Q: The target is RuvC, a bacterial endonuclease that cuts DNA crossover junctions. What site does the binder cover?

A: A stretch of beta strand, together with the helices and loops around it.

Q: The target sequence is: MVGTGYGLIEPVPAGVVVLDSGVISTSADLPLETRIHWIYDAVRRVLEAHTPTMLVLEDLYAEYRFPRTALLMAHARGVICLAARQCDVTVLALAPAEVKRAVAANGAASKHQVQHSVRRLLKLDALPTPSHVADALALALTGFSRLGGRLT

The starting binder, a nanobody, is: QVQLQESGGGLVQAGGSLRLSCTTSGFTSNLYTISWFRQAPGEEREFVGAIAVIGGSTQYADSVEGRFTISRDNAKNTFYLQMNSLKTEDTAVYYCARDNSDAIIRTYARLYAVWGQGTQVTVSS

The two are predicted to dock like this:
Amino acid sequence: MVGTGYGLIEPVPAGVVVLDSGVISTSADLPLETRIHWIYDAVRRVLEAHTPTMLVLEDLYAEYRFPRTALLMAHARGVICLAARQCDVTVLALAPAEVKRAVAANGAASKHQVQHSVRRLLKLDALPTPSHVADALALALTGFSRLGGRLT
Amino acid sequence: QVQLQESGGGLVQAGGSLRLSCTTSGFTSNLYTISWFRQAPGEEREFVGAIAVIGGSTQYADSVEGRFTISRDNAKNTFYLQMNSLKTEDTAVYYCARDNSDAIIRTYARLYAVWGQGTQVTVSS
């Protein structure tokens, strides 16, 4: 796990805008406890700076094929949930197909299709990249939709 | 006052390589990221890649992953973008930018306040 994408959106009268987006980067050479501490600290700073009503993350069901990879991702997810709980931010977990259906109207959409849909929905000047960031923005948009927001 | 200057742009044949430099001055902290963006004619600036100074971690746009490499010369506060296997769609003005973040690599150009002047890269077929 080298980087964790995040995206922060806010509803406005004209739609939804991006307030922040990027990658929380860690080195694969660092010990696990150091990597998860960096992720926790970065997530906590984002939550404290912006005080969002909800943090949306991806469910881990699809990772059973690679048990070591799924276990490492579970550690990262755990500290993200801890940061959210300590900041009193509601957590919503979404399946990948649900996110793809919400933003691209296709539960099997490709990464490229997701990136283009996110750019259109958020009226971004350029295609969101790397794909970790596009995925994070798609999660946030899906969470907004689940709360009754309109994705148009 | 932080200042950035790109250099190393030019004309290169498709499949070739080019190395860009971003020289930094006026820094007051070691907690920052250096990012590369590019802008083709008629388009907006798009993220190419970045390096977080503390820890040395890098991130790249999907379109350049495996072809471009970012590195730093610790002795001179110079950052490099090594561009290999260049394609005609890599033709653009390349910019470096700085963000004062704790290993967070921001990928949206509008979030950056400090930019260099840009250097032209032209890839011919």

How should I read the comparisons?

A: Every structure and every effect on binding is a computational prediction, not a measurement. Each candidate is compared with the parent, meaning the best design so far. Swaps are always in the binder, and numbering runs sequentially along each chain rather than following an antibody scheme.

Q: How would you categorise alanine 103 to proline with leucine 111 to aspartate, both in CDR3?

A: Affinity-neutral, as predicted, so the parent stays. Pro103 keeps alanine's backbone hydrogen bond with target Ser25 and its packing against target Trp38. Leu111 only grazes the target, while Asp111 puts a negative charge near target Asp20, which the pair apparently tolerates.

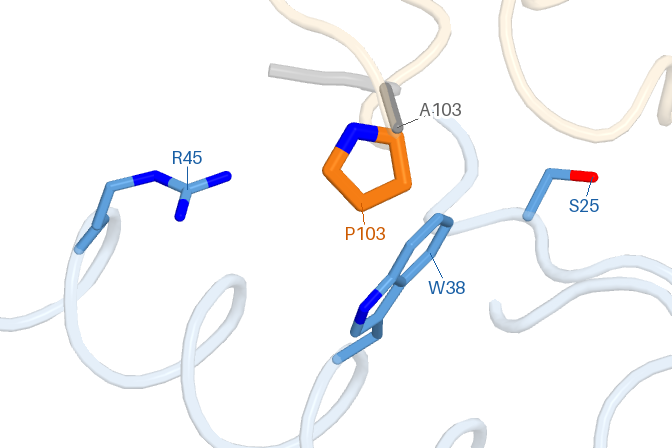
Alanine 103 to proline, with the old side chain gray, the new one orange, and target Ser25, Trp38 and Arg45 blue. Dashes in these pictures mark polar contacts in a single prediction; the description keeps to bonds found in a majority of the models.

Q: Would glutamine 59 to tyrosine, in CDR2, compromise the binder's hold?

A: Yes, the hold is predicted to weaken. Gln59 rests against target Val23, and with tyrosine the binder has no reliable placement. The rigid ring may fit this spot less well than a flexible amide.

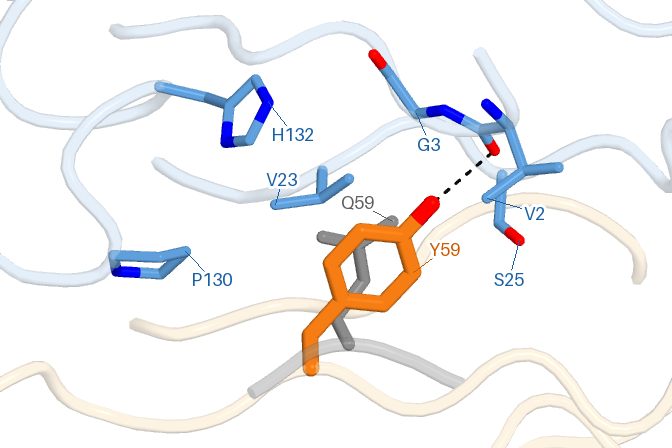
Glutamine 59 to tyrosine, with target Val23, Ser25, Pro130 and His132.

Q: If glutamine 59 to aspartate were made instead, would the binder lose grip?

A: Yes, its modelled grip loosens. The pose is again uncertain. Aspartate is shorter and charged, plausibly a poor partner for target Val23, so neither a larger nor a smaller replacement matches glutamine here.

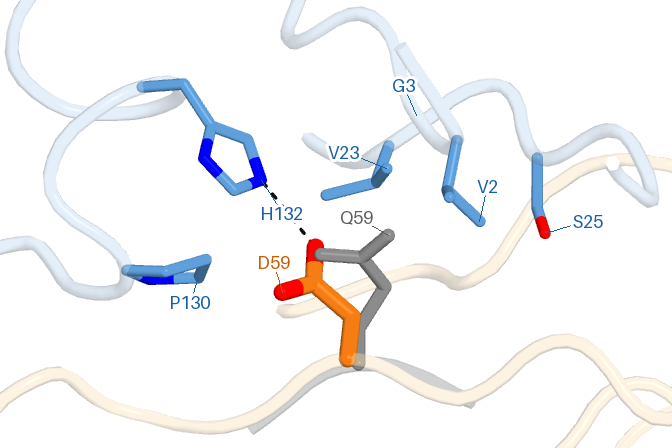
Glutamine 59 to aspartate, with target Val23, Ser25, Pro130 and His132.

Q: Does arginine 110 to histidine, in CDR3, weaken or strengthen binding?

A: Neither; predicted binding is steady, and the parent stays. The salt bridge to target Asp125 disappears, and histidine finds no lasting contact. Meanwhile binder Tyr108 settles against target Val18 and binder Leu111 against target Asp20, which may compensate.

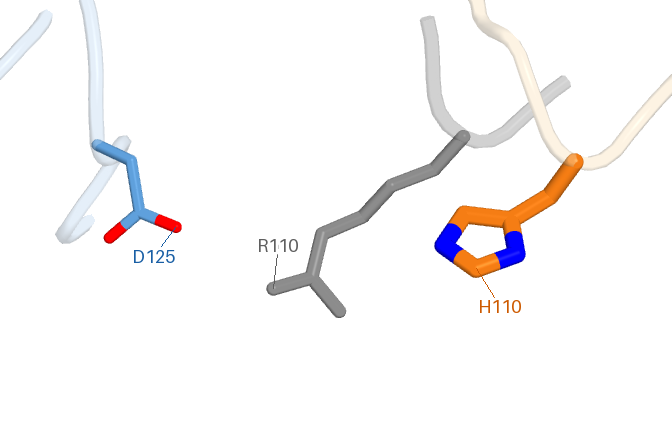
Arginine 110 to histidine, with target Asp125.

Q: Which category fits arginine 106 to threonine, also in CDR3?

A: Strongly affinity-reducing, by prediction. Arg106 forms a salt bridge with target Asp20, and the candidate has no dependable pose. Short, neutral threonine cannot replace that charge pair, which suggests that this arginine is an anchor.

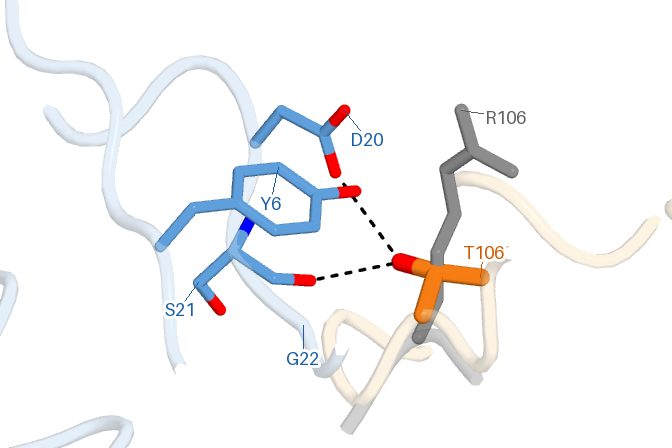
Arginine 106 to threonine, with target Tyr6, Asp20, Ser21 and Gly22.

Q: Would tyrosine 108 to asparagine with leucine 111 to glutamate compromise the hold?

A: Yes, the computed hold is far weaker. In the parent, Tyr108 of CDR3 leans on target Leu124; the candidate cannot be placed with confidence. Losing the ring could hurt, as could adding an acid near target Asp20, but the two effects are not separated.

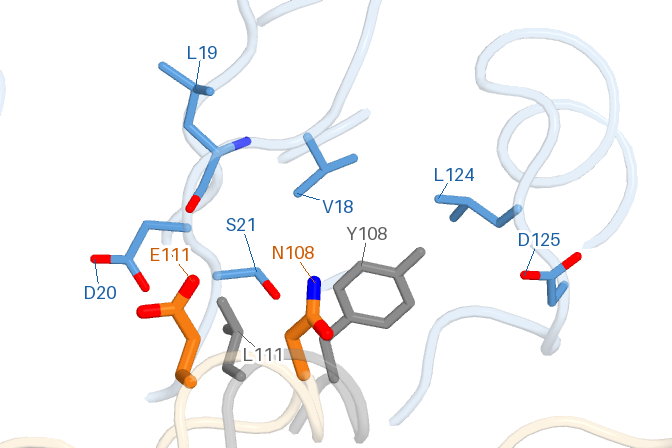
Tyrosine 108 to asparagine and leucine 111 to glutamate, with target Val18, Asp20 and Leu124.

Q: Would a candidate combining glutamine 59 to tyrosine and arginine 110 to glutamine lose grip?

A: Yes, its grip is expected to loosen greatly. The swaps replace the partners of target Val23 and Asp125, and no trustworthy pose emerges. Tyr59 is unfavorable alone, and losing the salt bridge may compound that, although histidine at 110 is tolerated.

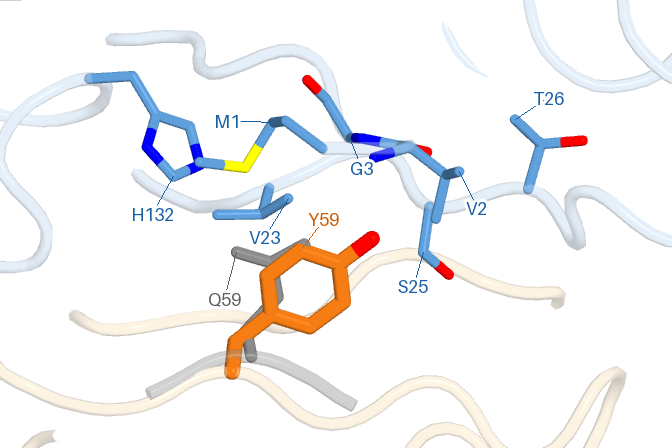
Glutamine 59 to tyrosine, with target Val23, Ser25, Thr26 and His132.

Q: Does aspartate 102 to glutamate, in CDR3, weaken or strengthen binding?

A: Neither; modelled binding holds level, and the swap is not kept. The longer acid loses the salt bridge with target Arg45, while binder Leu111 gains packing against target Asp20. That bridge therefore looks dispensable.

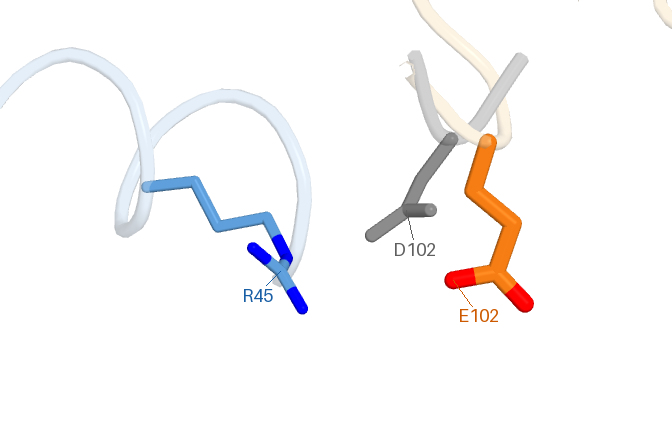
Aspartate 102 to glutamate, with target Arg45.

Q: Is isoleucine 105 to asparagine affinity-enhancing, affinity-reducing or affinity-neutral?

A: Affinity-reducing in the prediction, by a wide margin. Ile105 in CDR3 makes a backbone hydrogen bond with target Val23, and with asparagine the binding arrangement is uncertain. Asparagine has the same backbone groups, so a nonpolar side chain may be what holds this segment in position.

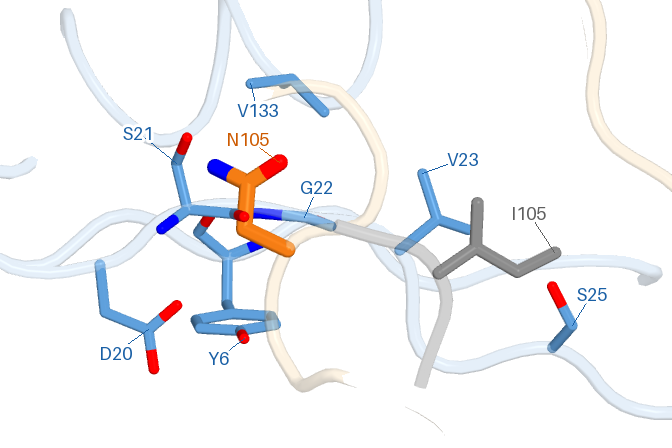
Isoleucine 105 to asparagine, laid onto the parent's pose, with target Gly22, Val23 and Ser25.

Q: Would tyrosine 108 to aspartate with leucine 111 to arginine compromise the hold?

A: Unlikely; the predicted hold is about the same, and the parent stays. Asp108 gives up the packing against target Leu124 and merely brushes target Ser21. Arg111 adds a hydrogen bond to the backbone of target Leu19, possibly offsetting that loss.

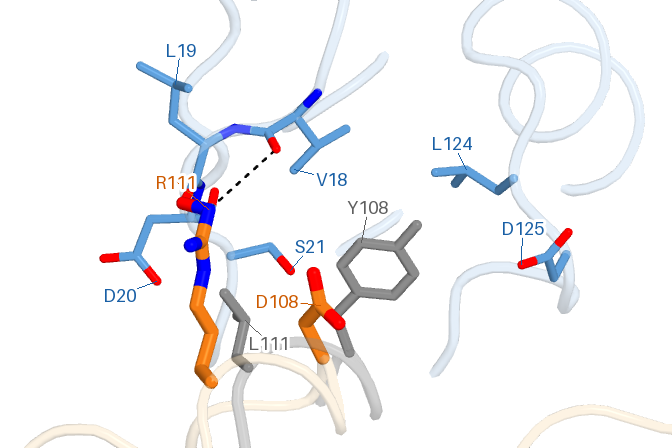
Tyrosine 108 to aspartate and leucine 111 to arginine, with target Leu19, Ser21 and Leu124.

Q: If threonine 107 to leucine were made in CDR3, would the binder lose grip?

A: Yes, its computed grip loosens sharply. Thr107 lightly touches target Ser21, Gly22, Val23, Thr129, Pro130 and Val133. Leucine yields no convincing pose, perhaps because it is too large for such an enclosed space.

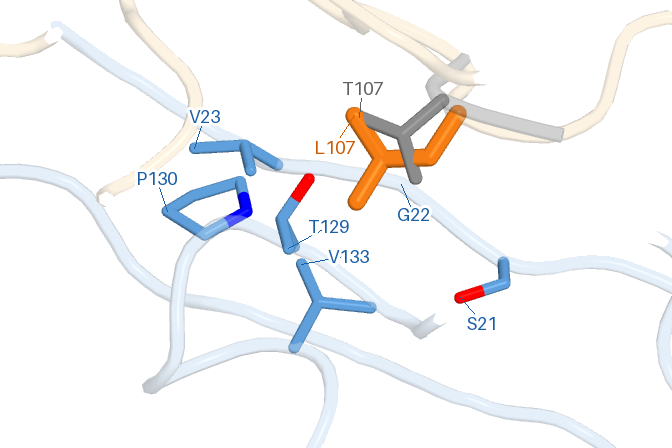
Threonine 107 to leucine, with target Ser21, Gly22, Pro130 and Val133.

Q: Does alanine 52 to threonine, in CDR2, with isoleucine 105 to methionine weaken or strengthen binding?

A: It strengthens predicted binding, and this candidate becomes the parent. Position 52 has no steady target contact before or after, and Met105 keeps the backbone bond with target Val23. The gains lie elsewhere: binder Thr107 hydrogen-bonds to the backbone of target Gly22, and binder Tyr108 packs against target Val18 and bonds to its backbone. CDR3 may sit better, though neither swap can be credited alone.

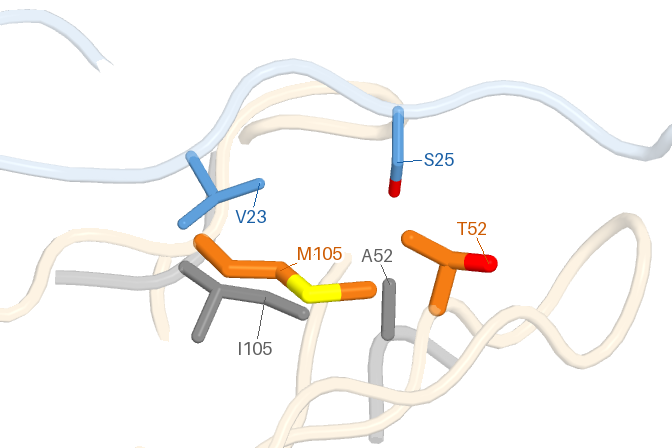
Isoleucine 105 to methionine and alanine 52 to threonine, with target Val23 and Ser25.

Q: How would you categorise threonine 107 to valine?

A: Affinity-enhancing, as modelled, and it is carried forward. Valine keeps the backbone bond with target Ser21, gives up threonine's side-chain hydrogen bonds, and nestles against target Ser21, Gly22 and Val133. Elsewhere, binder Ser57 and Met105 gain packing against target Ser25, while some contacts lapse, including the bond from binder Gln59 to target His132. Valine is about threonine's size, so this space seems to welcome a nonpolar group without leucine's bulk.

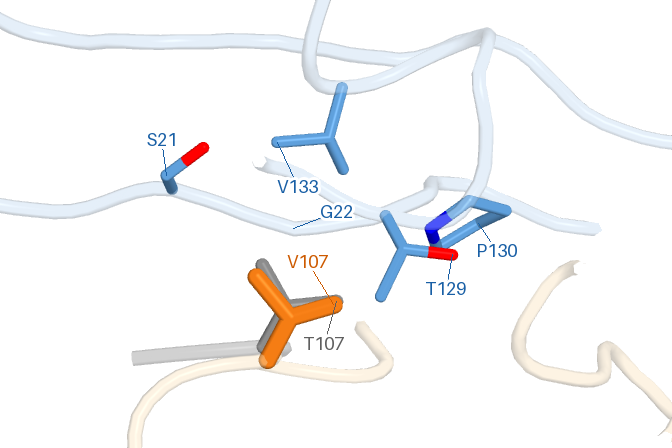
Threonine 107 to valine, with target Ser21, Gly22, Pro130 and Val133.

Q: Would valine 107 to threonine with leucine 111 to arginine compromise the hold?

A: Yes, a weaker hold is expected. Arg111 adds a salt bridge with target Asp20, and Thr107 regains hydrogen bonds, but packing against target Val133 and Ser25 is lost. Given the preceding comparison, losing valine is the likely cause; extra polar contacts need not make a better interface.

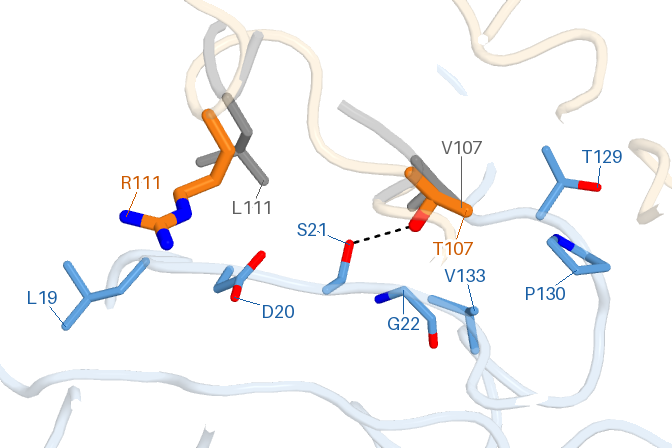
Valine 107 to threonine and leucine 111 to arginine, with target Asp20, Ser21, Gly22 and Val133.

Q: If aspartate 102 to proline were made, would the binder lose grip?

A: No, its predicted grip tightens, making this the new parent. Pro102 trades the salt bridge with target Arg45 for packing against target Trp38, and binder Arg110 gains a hydrogen bond to the backbone of target Leu19. Proline's ring suits an aromatic surface and may also stiffen the loop.

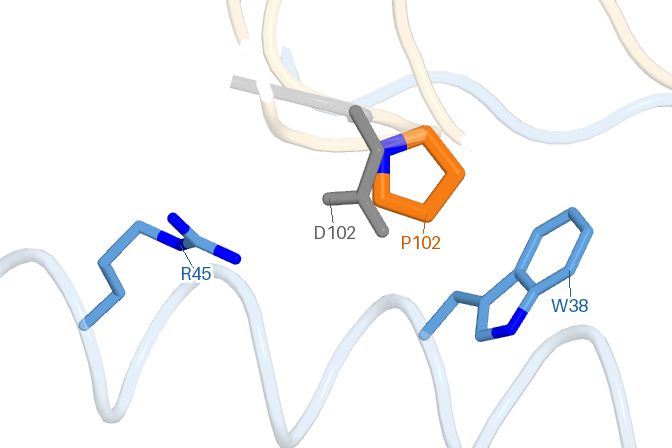
Aspartate 102 to proline, with target Trp38 and Arg45.

Q: Does methionine 105 to serine with leucine 111 to asparagine weaken or strengthen binding?

A: It weakens computed binding severely. In the parent, Met105 lies against target Ser25 and Leu111 against target Asp20; with the polar replacements, the pose is unresolved. This echoes asparagine at 105, though either swap could contribute.

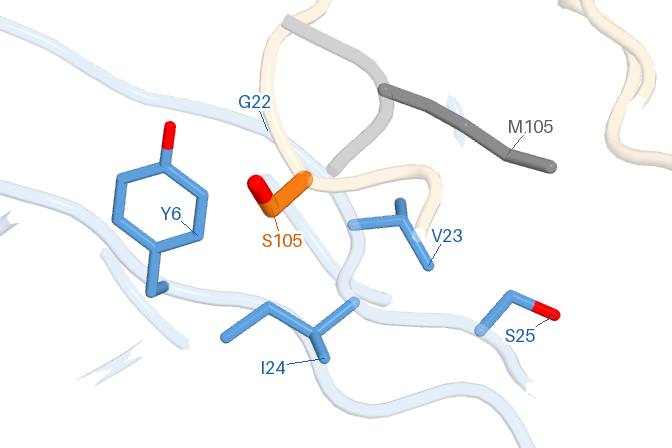
Methionine 105 to serine, laid onto the parent's pose, with target Val23, Ile24 and Ser25.

Q: Which category fits isoleucine 54 to glycine, in CDR2?

A: Affinity-reducing, according to the prediction. Ile54 covers target Leu30 and Trp38, whereas glycine makes no lasting contact, and binder Met105 also loses its packing against target Ser25. That hydrophobic patch seems to need a side chain over it.

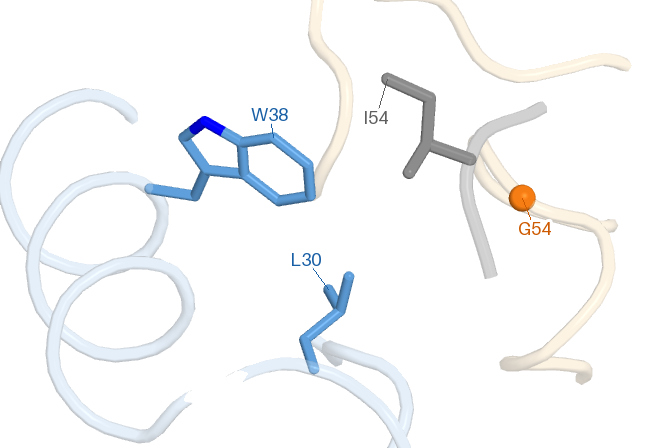
Isoleucine 54 to glycine, with target Leu30 and Trp38.

Q: Would serine 57 to tyrosine, also in CDR2, compromise the hold?

A: Yes, the modelled hold is much weaker. Ser57 hydrogen-bonds to target Ser25, while tyrosine only skims target Val2. Binder Gly55 also loses its backbone bond to target Ser27, suggesting that the large ring displaces the loop.

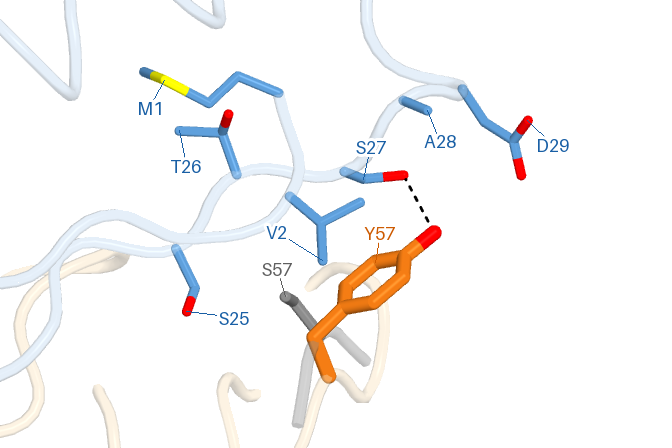
Serine 57 to tyrosine, with target Val2, Ser25 and Ser27.

Q: Which candidate is best overall?

A: The one carrying alanine 52 to threonine, aspartate 102 to proline, isoleucine 105 to methionine and threonine 107 to valine. It is predicted to bind far better than the start, with a confidently modelled interface.

Its sequence is: QVQLQESGGGLVQAGGSLRLSCTTSGFTSNLYTISWFRQAPGEEREFVGAITVIGGSTQYADSVEGRFTISRDNAKNTFYLQMNSLKTEDTAVYYCARDNSPAIMRVYARLYAVWGQGTQVTVSS

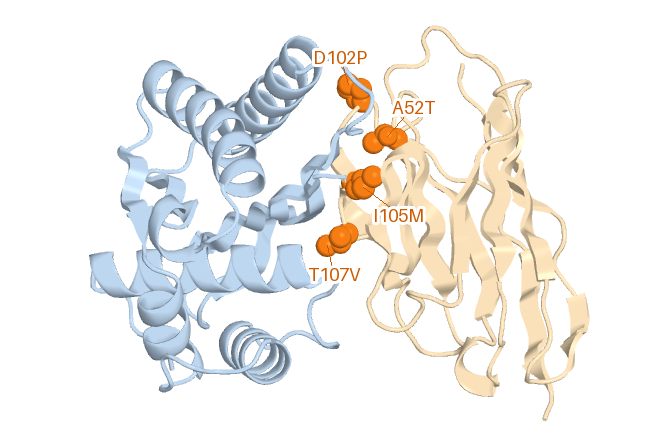
The whole final complex, with the target pale blue, the binder pale orange and the side chains that differ from the start as orange spheres.

Q: So what does this target want from a binder?

A: The predictions favor a CDR3 that runs along the target's strand, with binder positions 103, 105 and 107 making backbone hydrogen bonds to target Ser25, Val23 and Ser21. They favor a sizeable nonpolar side chain such as methionine at 105, arginine at 106 to pair with target Asp20, and compact valine at 107 against target Val133.

Around target Trp38 they favor nonpolar cover from binder Ile54, Pro102 and Ala103. In CDR2 they also prefer a small hydrogen-bonding serine at 57 and glutamine at 59. The salt bridges to target Arg45 and Asp125 appear expendable, while binder positions 108 and 111 tolerate some paired swaps and not others.

They disfavor extra bulk at binder positions 57 and 107, tyrosine or aspartate at 59, small polar residues at 105, and the loss of Ile54 or Arg106.